User: The target is a cation transport ATPase from Alphaproteobacteria, possibly a single domain of it.

Target sequence: MSTTENLWRFARQTRIAHHIPGRVRLKLDGQAEGAAAEVRNFIDAASRAAGIRSINVNPLARSCVVEYDPAQIAPSAWQDIVDGTRSPHAERLLQALAGT

Starting nanobody, numbered sequentially: EVQLLESGGGEVQPGGSLRLSCAASGFTFSSSTMSWYRQAPGKQREWVSTIDSAGWYAYAESVKGRFTISRDNAKNTLYLQMSSLRAEDTAVYYCAKSKTGGLTISKDGSGIEYWGQGTLVTVKP

Backbone model:
């Protein structure tokens, strides 16, 4: 299973709680089982990704705030990845998270 | 009132090791999210590693597998164990306290409320 497909699957378990261009809050809807490993993988991916300026993970609230450069990451890409819509913007975001 | 005092920097050969320490005072260290940043000459300050109060940690890709962040809450001290050092690791290393709790990665440092003065690490070419 590719890293990109694992990221698509993980993203489908999240929702956008709040979003303005440059700042998005994502909340995890899934079970805690397995989430620690997937959260760690996301932290690692986001720390590498071009266009992501910061992340803040709050495990108790099951949420993550991402600050990003909207000139590098289209704001619509976030809604697309949580919806499973494989738009060009969403593909670029997932490729950045995968390290490509 | 808040102080972050780094130490342990110095000159080493490539492949060498150093351990940086950051003595913290003026805040509740055990509940804080702490980070290391570095700034090479002529470059922007960059994030190296973060550890939160629950022991969650993260590393920049360039140092993963070579650096280990840790904390000693009894001594109010943050550490960075550096190994397999390379010339590109030459930089001033800064201890930092995040504004918010949780595992906070701020690549540009905008999420940091207190910075140390820095300790210089030089890896010979």
């Amino acid at each position: 299973m590719s890293t990109t497909e694992n990221l698509w699957r993980f993203a489908r378990q999240t929702r956008i709680a709040h979003h303005i261009p440059g700042r998005v809050r994502l909340k995890l809807d899934g079970q805690a089982e397995g989430a620690a490993a997937e959260v760690r993988n996301f932290i690692d991916a986001a720390s590498r990704a071009a266009g992501i300026r910061s992340i803040n993970v709050n495990p108790l609230a099951r949420s993550c705030v991402v600050e990003y450069d909207p000139a590098q990451i289209a704001p619509s890409a976030w809604q697309d990845i949580v919806d499973g819509t494989r738009s060009p913007h969403a593909e670029r975001l997932l490729q950045a998270l995968a390290g490509t | 009132e808040v102080q972050l005092l780094e130490s342990g920097g110095g000159e080493v050969q490539p492949g060498g090791s150093l351990r940086l320490s950051c003595a913290a005072s003026g805040f509740t260290f055990s509940s804080s999210t702490m980070s290391w940043y570095r700034q090479a000459p002529g470059k922007q300050r960059e994030w190296v590693s973060t550890i939160d109060s629950a022991g969650w940690y993260a590393y920049a890709e360039s140092v993963k597998g070579r650096f280990t962040i840790s904390r000693d809450n009894a001594k109010n001290t943050l550490y960075l164990q550096m190994s397999s050092l390379r010339a590109e690791d030459t930089a001033v290393y800064y201890c930092a306290k995040s504004k918010t709790g949780g595992l906070t990665i701020s690549k540009d440092g905008s999420g940091i409320e207190y910075w140390g003065q820095g300790t210089l690490v030089t890896v010979k070419p």

All structures and outcomes here are a model's predictions, plausible but untested by experiment.

The first variant has phenylalanine in place of Leu103, valine in place of Ile105 and arginine in place of Ser106, all in the binder's CDR3. What happens?

Advisor: Leu103 contacts target Ile43, and Ile105 contacts target Ser47 and Ile55. Their backbones hydrogen-bond to target Val57 and Ile55 respectively, while Ser106 only grazes target Arg53 and Ser54. Predicted affinity decreases, and no reliable pose emerges to explain why. The start remains the running best.

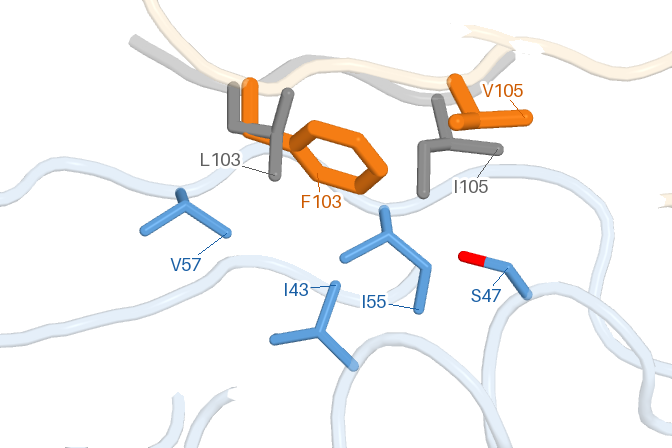
Phenylalanine at 103 and valine at 105 near target Ile43 and Ile55, with old side chains gray, new ones orange and target residues blue. The close-ups each come from a single predicted structure, whose polar contacts are dashed; the text follows the consensus of the predictions, so the two can differ.

User: What about isoleucine in place of Leu103 and glutamine in place of Lys107?

Advisor: Leu103 rests on target Ile43. Lys107, also in CDR3, lies against target Ser47 and hydrogen-bonds to the surrounding backbone. Predicted binding is stronger, making this the running best. Ile103 keeps the backbone bond to target Val57, Gln107 adds contact with target Arg48, and binder Asp108 meets target Arg53. Removing a positive charge near these arginines may help, though neither replacement is tested alone.

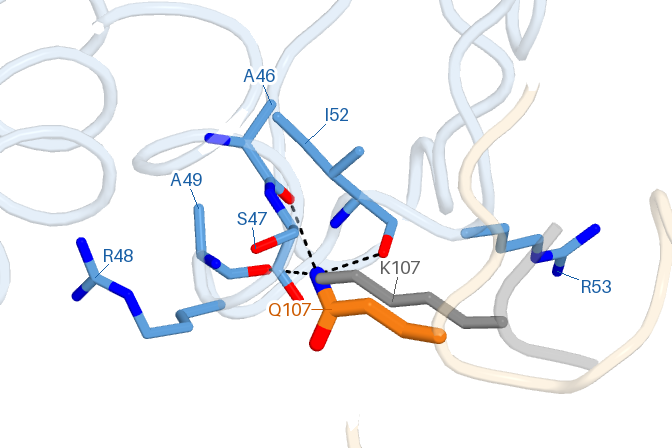
Glutamine at 107 with target Ala46, Ser47, Arg48 and Arg53.

User: And leucine in place of Ile105, with tyrosine in place of Ser106?

Advisor: Ile105 sits against target Ile43, Ser47 and Ile55, while Ser106 is peripheral. The pair is expected to hurt badly, leaving no dependable pose. Isoleucine branches close to the backbone and favors extended strands, so it may support pairing with the target's strand better than leucine.

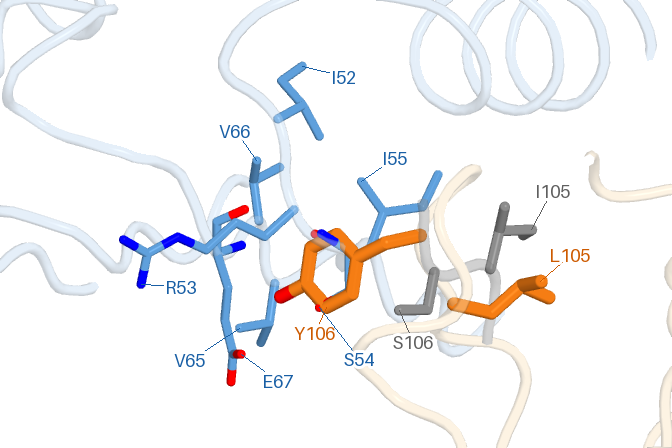
Leucine at 105 and tyrosine at 106, overlaid on the earlier design's pose near target Ile52 through Ile55.

User: Suppose tyrosine in place of Ser106 comes with alanine in place of Thr104?

Advisor: Thr104 hydrogen-bonds to target Asn56, and Ser106 makes little contact. Predicted affinity decreases sharply, and the binder's placement is uncertain. Alanine lacks threonine's hydroxyl, a plausible cost, but the bulky tyrosine could also be responsible.

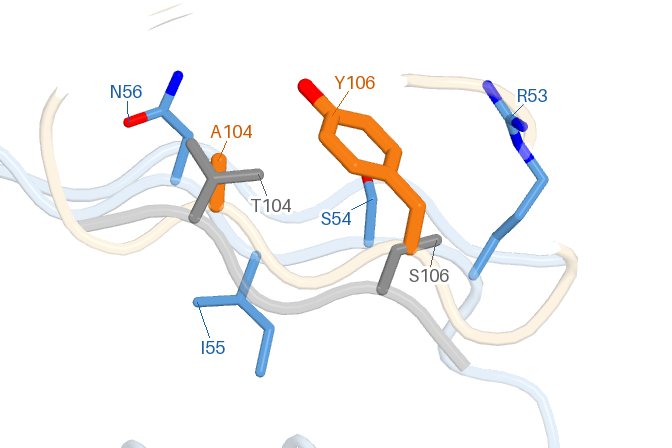
Alanine at 104 and tyrosine at 106 beside target Arg53 through Asn56.

User: How does leucine in place of Ile103 fare with glutamate in place of Asp108?

Advisor: Ile103 pairs with the backbone of target Val57, and Asp108, in CDR3, leans on target Arg53. By the model, this variant is far less likely to bind and has no settled pose. Charge is preserved, so side-chain shape or length probably matters.

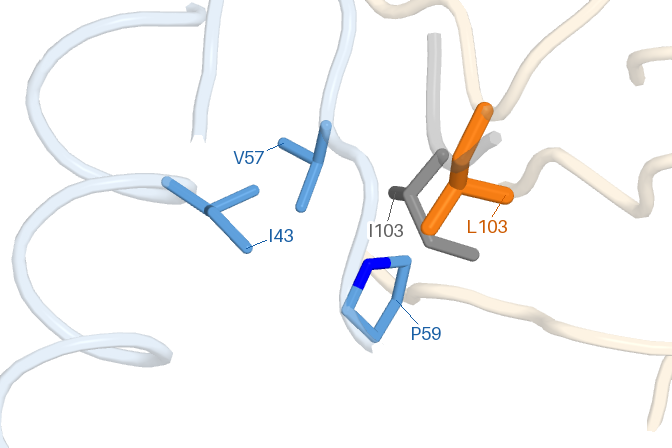
Leucine at 103 with target Ile43, Val57 and Pro59.

User: What of phenylalanine in place of Ala58, asparagine in place of Ser106 and tyrosine in place of Asp108?

Advisor: Ala58, in CDR2, touches target Ile43. Ser106 skims the target's strand, and Asp108 contacts its Arg53. These replacements are predicted to impair binding severely, with no trustworthy pose. A ring may not fit where alanine sits, though the effects cannot be separated.

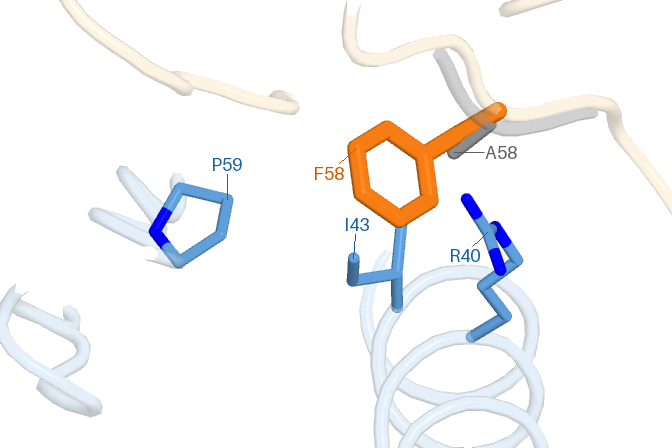
Phenylalanine at 58, superimposed on the earlier design's pose near target Arg40, Ile43 and Pro59.

User: What follows from aspartate in place of Tyr57, asparagine in place of Ser106 and phenylalanine in place of Gln107?

Advisor: Tyr57, in CDR2, bonds through its backbone to target Arg40. Ser106 is marginal, and Gln107 bonds to the backbone of target Ala46, Ala49 and Ile52. Predicted affinity increases, and all three replacements carry forward.

Asp57 adds a salt bridge to target Arg40, while Asn106 stays marginal. Phe107 lies between the target's helix, at Ala46 and Ser47, and its Ile52 through Ile55. Binder Lys64 gains a salt bridge to target Asp44, and Ile103 settles against target Val57 and Pro59, although binder Trp47 and Ala58 leave target Ile43. Both charge pairing and the ring's broad packing could contribute.

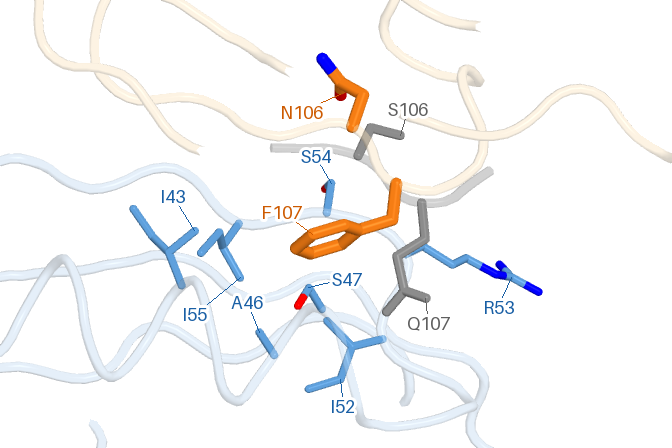
Phenylalanine at 107 and asparagine at 106 with target Ala46, Ser47 and Ile52 through Ile55.

User: And arginine in place of Asp57, alanine in place of Gly101 and asparagine in place of Asp108?

Advisor: The aspartates meet target Arg40 and Arg53, while Gly101, in CDR3, brushes target Asn56. Predicted binding is much weaker, without a credible pose. Losing both negative charges and adding a positive one probably suits these arginines poorly.

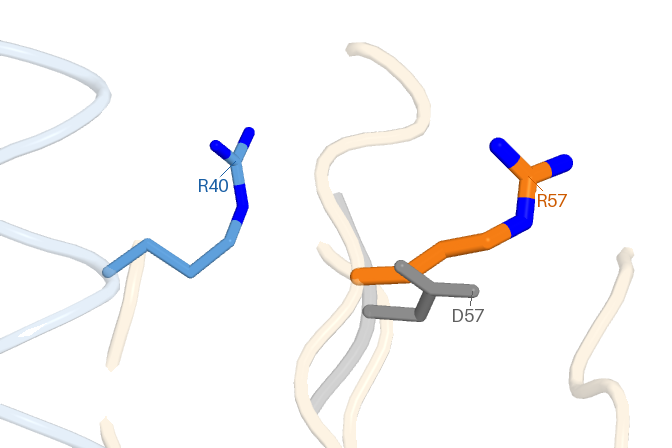
Arginine at 57 with target Arg40.

User: How about phenylalanine in place of both Trp56 and Ile103?

Advisor: Trp56, in CDR2, covers Val39, Arg40 and Ile43 on the target's helix, and Ile103 contacts target Val57 and Pro59. The change is expected to hurt. Phe56 no longer reaches target Val39, Phe103 trades target Pro59 for Ile43, and Asp108 loses target Arg53. Reduced coverage of the helix may be part of the cost.

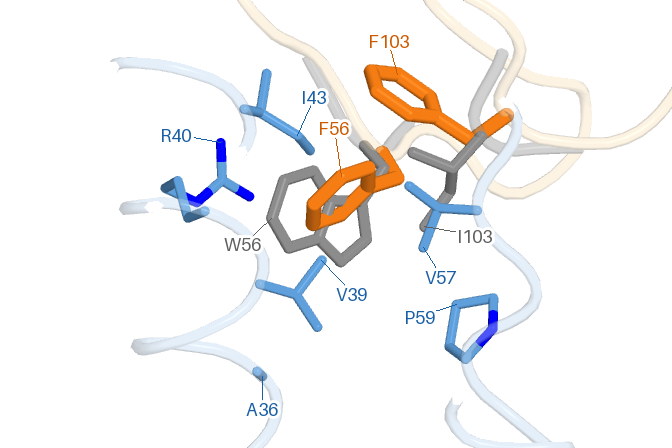
Phenylalanines at 56 and 103 with target Val39, Arg40, Ile43, Val57 and Pro59.

User: What about tryptophan in place of Asp57, phenylalanine in place of Ile103 and methionine in place of Phe107?

Advisor: Asp57 pairs with target Arg40, Ile103 touches target Val57 and Pro59, and Phe107 spans the target's helix and strand. Predicted affinity decreases greatly, and no convincing complex forms. Giving up the salt bridge and the flat ring at 107 could both matter.

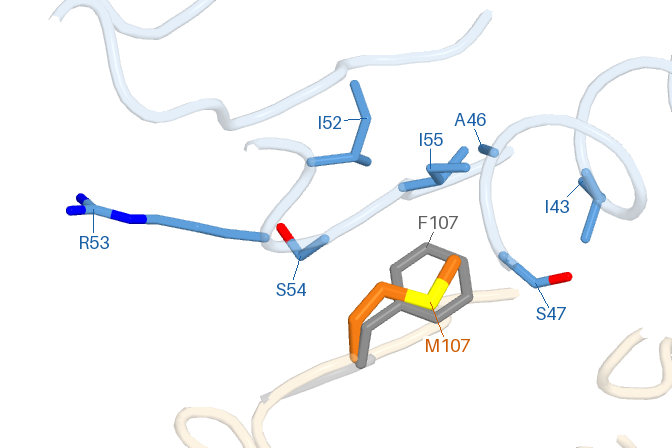
Methionine at 107 near target Ala46, Ser47 and Ile55.

User: And proline in place of Phe107, with isoleucine in place of Asp108?

Advisor: Both old residues contact target Arg53, and Phe107 also pairs with its backbone. This variant is much less likely to bind, by the model, and its pose is unresolved. Proline lacks a backbone amide hydrogen, so it may interrupt the strand pairing.

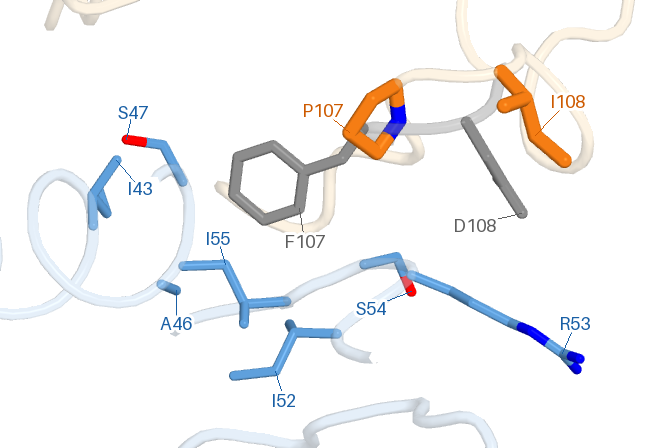
Proline at 107 and isoleucine at 108, laid over the earlier design's pose near target Ser47 and Arg53.

User: What comes of tyrosine in place of Gly101 and glutamine in place of Thr104?

Advisor: Gly101 hardly reaches target Asn56, whereas Thr104 hydrogen-bonds to it. Predicted binding is far weaker. Tyr101 finds no lasting contact, Gln104 merely skims the strand, and Asp108 leaves target Arg53. Binder Glu61 gains a salt bridge to target Arg48, apparently too little to offset losing the hydrogen bond or glycine's flexibility.

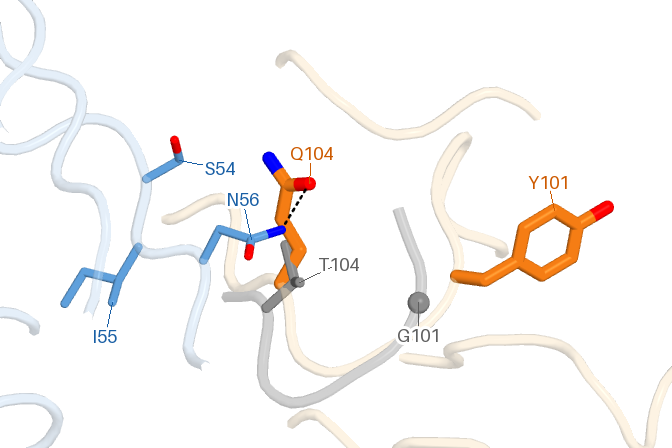
Glutamine at 104 and tyrosine at 101 with target Ser54, Ile55 and Asn56.

User: How do phenylalanine in place of Trp56 and lysine in place of Phe107 compare?

Advisor: Trp56 lies on the target's helix, and Phe107 between that helix and the strand. The pair is predicted to impair binding greatly, with no firm placement. Lysine is accommodated at 107 in the starting design, so lost aromatic packing seems likelier than an outright clash.

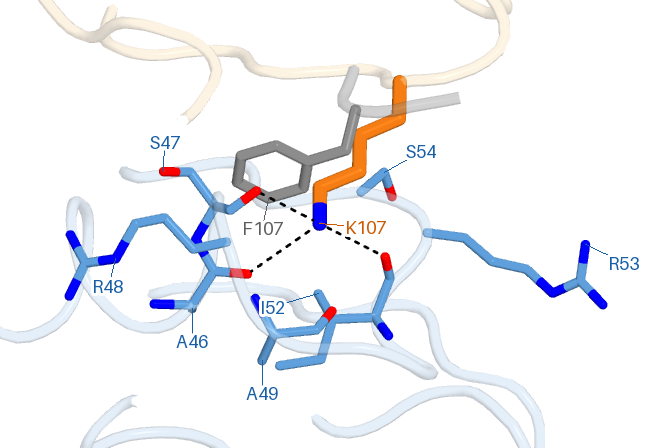
Lysine at 107 with target Ser47, Arg48 and Arg53.

User: What about tyrosine in place of Trp56, threonine in place of Ile105 and leucine in place of Phe107?

Advisor: Trp56 and Ile105 share target Ile43, while Ile105 and Phe107 share target Ile55. Predicted affinity decreases steeply, and the pose is doubtful. Each new side chain is smaller or more polar, which probably erodes the hydrophobic contact.

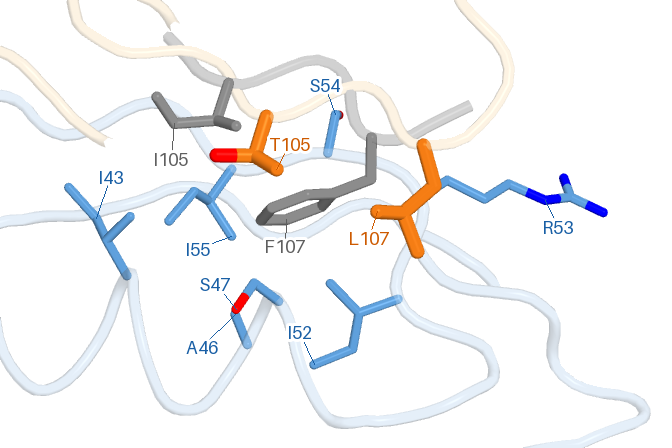
Leucine at 107 and threonine at 105, overlaid on the earlier design's pose near target Ile43 and Ile55.

User: And threonine in place of Ile103, with isoleucine in place of Phe107?

Advisor: Ile103 rests against target Val57 and Pro59, and Phe107 reaches from target Ala46 to Ile55. These replacements are expected to hurt substantially and give no reliable pose. Threonine keeps the branching but adds polarity, and isoleucine may not fill the ring's space.

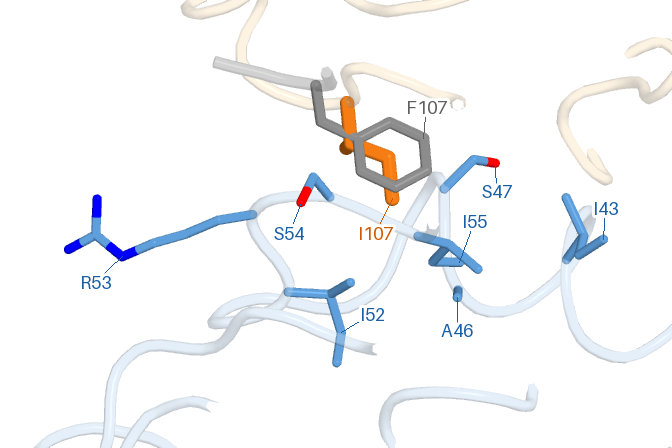
Isoleucine at 107 near target Ala46, Ser47 and Ile55.

User: What happens with serine in place of Asn106 and tyrosine in place of Phe107?

Advisor: Asn106 only brushes target Arg53 and Ser54, while Phe107 nestles between helix and strand. The pair is predicted to improve binding and gives the new running best. Tyr107 keeps most of the ring's contacts and adds a hydrogen bond to the backbone of target Ile43, while binder Glu61 gains a salt bridge to target Arg48. Ser106 stays peripheral, so tyrosine's hydroxyl is a plausible explanation, though it is not tested alone.

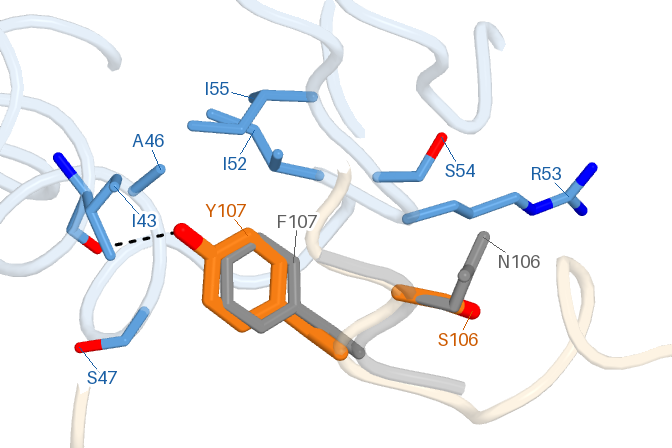
Tyrosine at 107 and serine at 106 with target Ile43, Ser47, Arg53 and Ser54.

User: How about leucine in place of Ile103 and valine in place of Ile105?

Advisor: Ile103 contacts target Val57 and Pro59, and Ile105 contacts target Ile43 and Ile55. Predicted binding is much weaker. The backbone bonds survive, but Leu103 loses target Pro59, Val105 stops packing against target Ile55, and Asp108 leaves target Arg53. Strand pairing seems to need closely fitting side chains too.

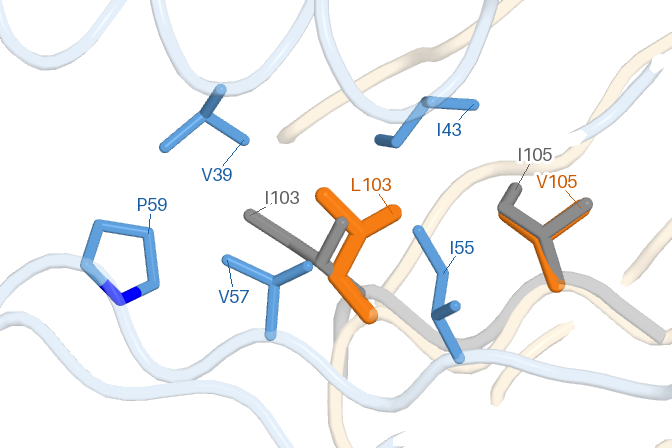
Leucine at 103 and valine at 105 with target Ile43, Ile55, Val57 and Pro59.

User: And leucine in place of Ile103, glutamate in place of Ser106 and proline in place of Asp108?

Advisor: Ile103 meets target Val57 and Pro59, Ser106 grazes the strand, and Asp108 lies against target Arg53. By the model, binding is far less likely, with no clear pose. Leucine may fit less snugly, and proline may distort CDR3.

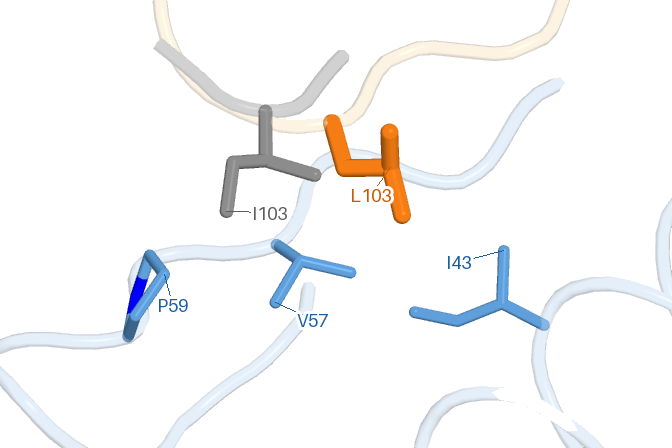
Leucine at 103 beside target Ile43, Val57 and Pro59.

User: What of phenylalanine in place of Ile103 and lysine in place of Tyr107?

Advisor: Ile103 sits on target Val57 and Pro59, while Tyr107 bridges helix and strand and bonds to target Ile43. Predicted affinity decreases markedly, and the model cannot place the binder reliably. Lysine supplies neither ring nor hydroxyl, and phenylalanine may compound the loss.

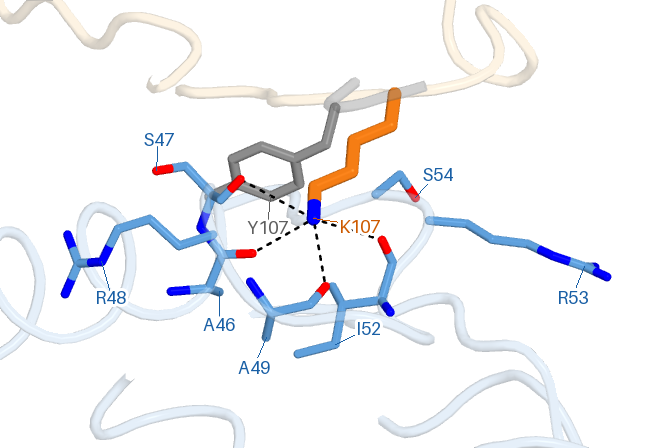
Lysine at 107 near target Ala46, Arg48 and Arg53.

User: Which design is best overall, and what does this target want?

Advisor: The best differs from the start by Asp57, Ile103 and Tyr107, and its predicted binding is far stronger, with a confidently modelled interface.

Its sequence: EVQLLESGGGEVQPGGSLRLSCAASGFTFSSSTMSWYRQAPGKQREWVSTIDSAGWDAYAESVKGRFTISRDNAKNTLYLQMSSLRAEDTAVYYCAKSKTGGITISYDGSGIEYWGQGTLVTVKP

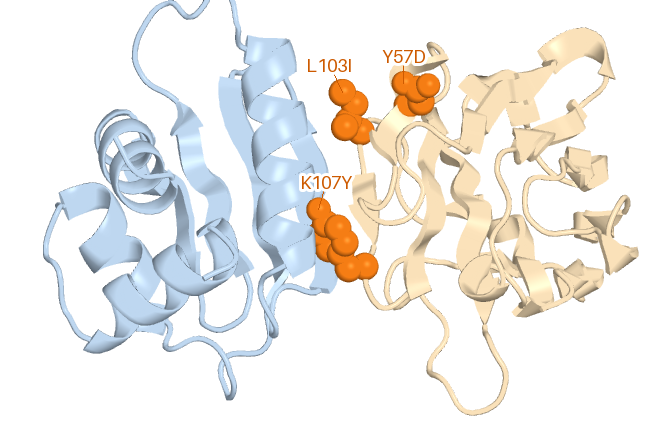
The whole final complex, with the target pale blue, the binder pale orange and side chains that differ from the start as orange spheres.

The predictions favor a CDR3 that pairs with the backbone of target Arg53, Ile55 and Val57. It carries hydrophobic isoleucines at 103 and 105, threonine at 104 to bond with target Asn56, and an aromatic ring at 107, preferably tyrosine, between helix and strand. Glycine stays at 101 and aspartate at 108, while peripheral 106 accommodates serine or asparagine.

Along the target's helix, they favor a broad tryptophan at binder position 56, a small alanine at 58 and complementary charges: Asp57 for target Arg40, and framework Glu61 and Lys64 for target Arg48 and Asp44.

They disfavor positive charge at 57, proline at 107 or 108, losing the ring at 107, and even conservative departures from isoleucine at 103 and 105. Every variant combines replacements, so these preferences for individual positions remain inferences.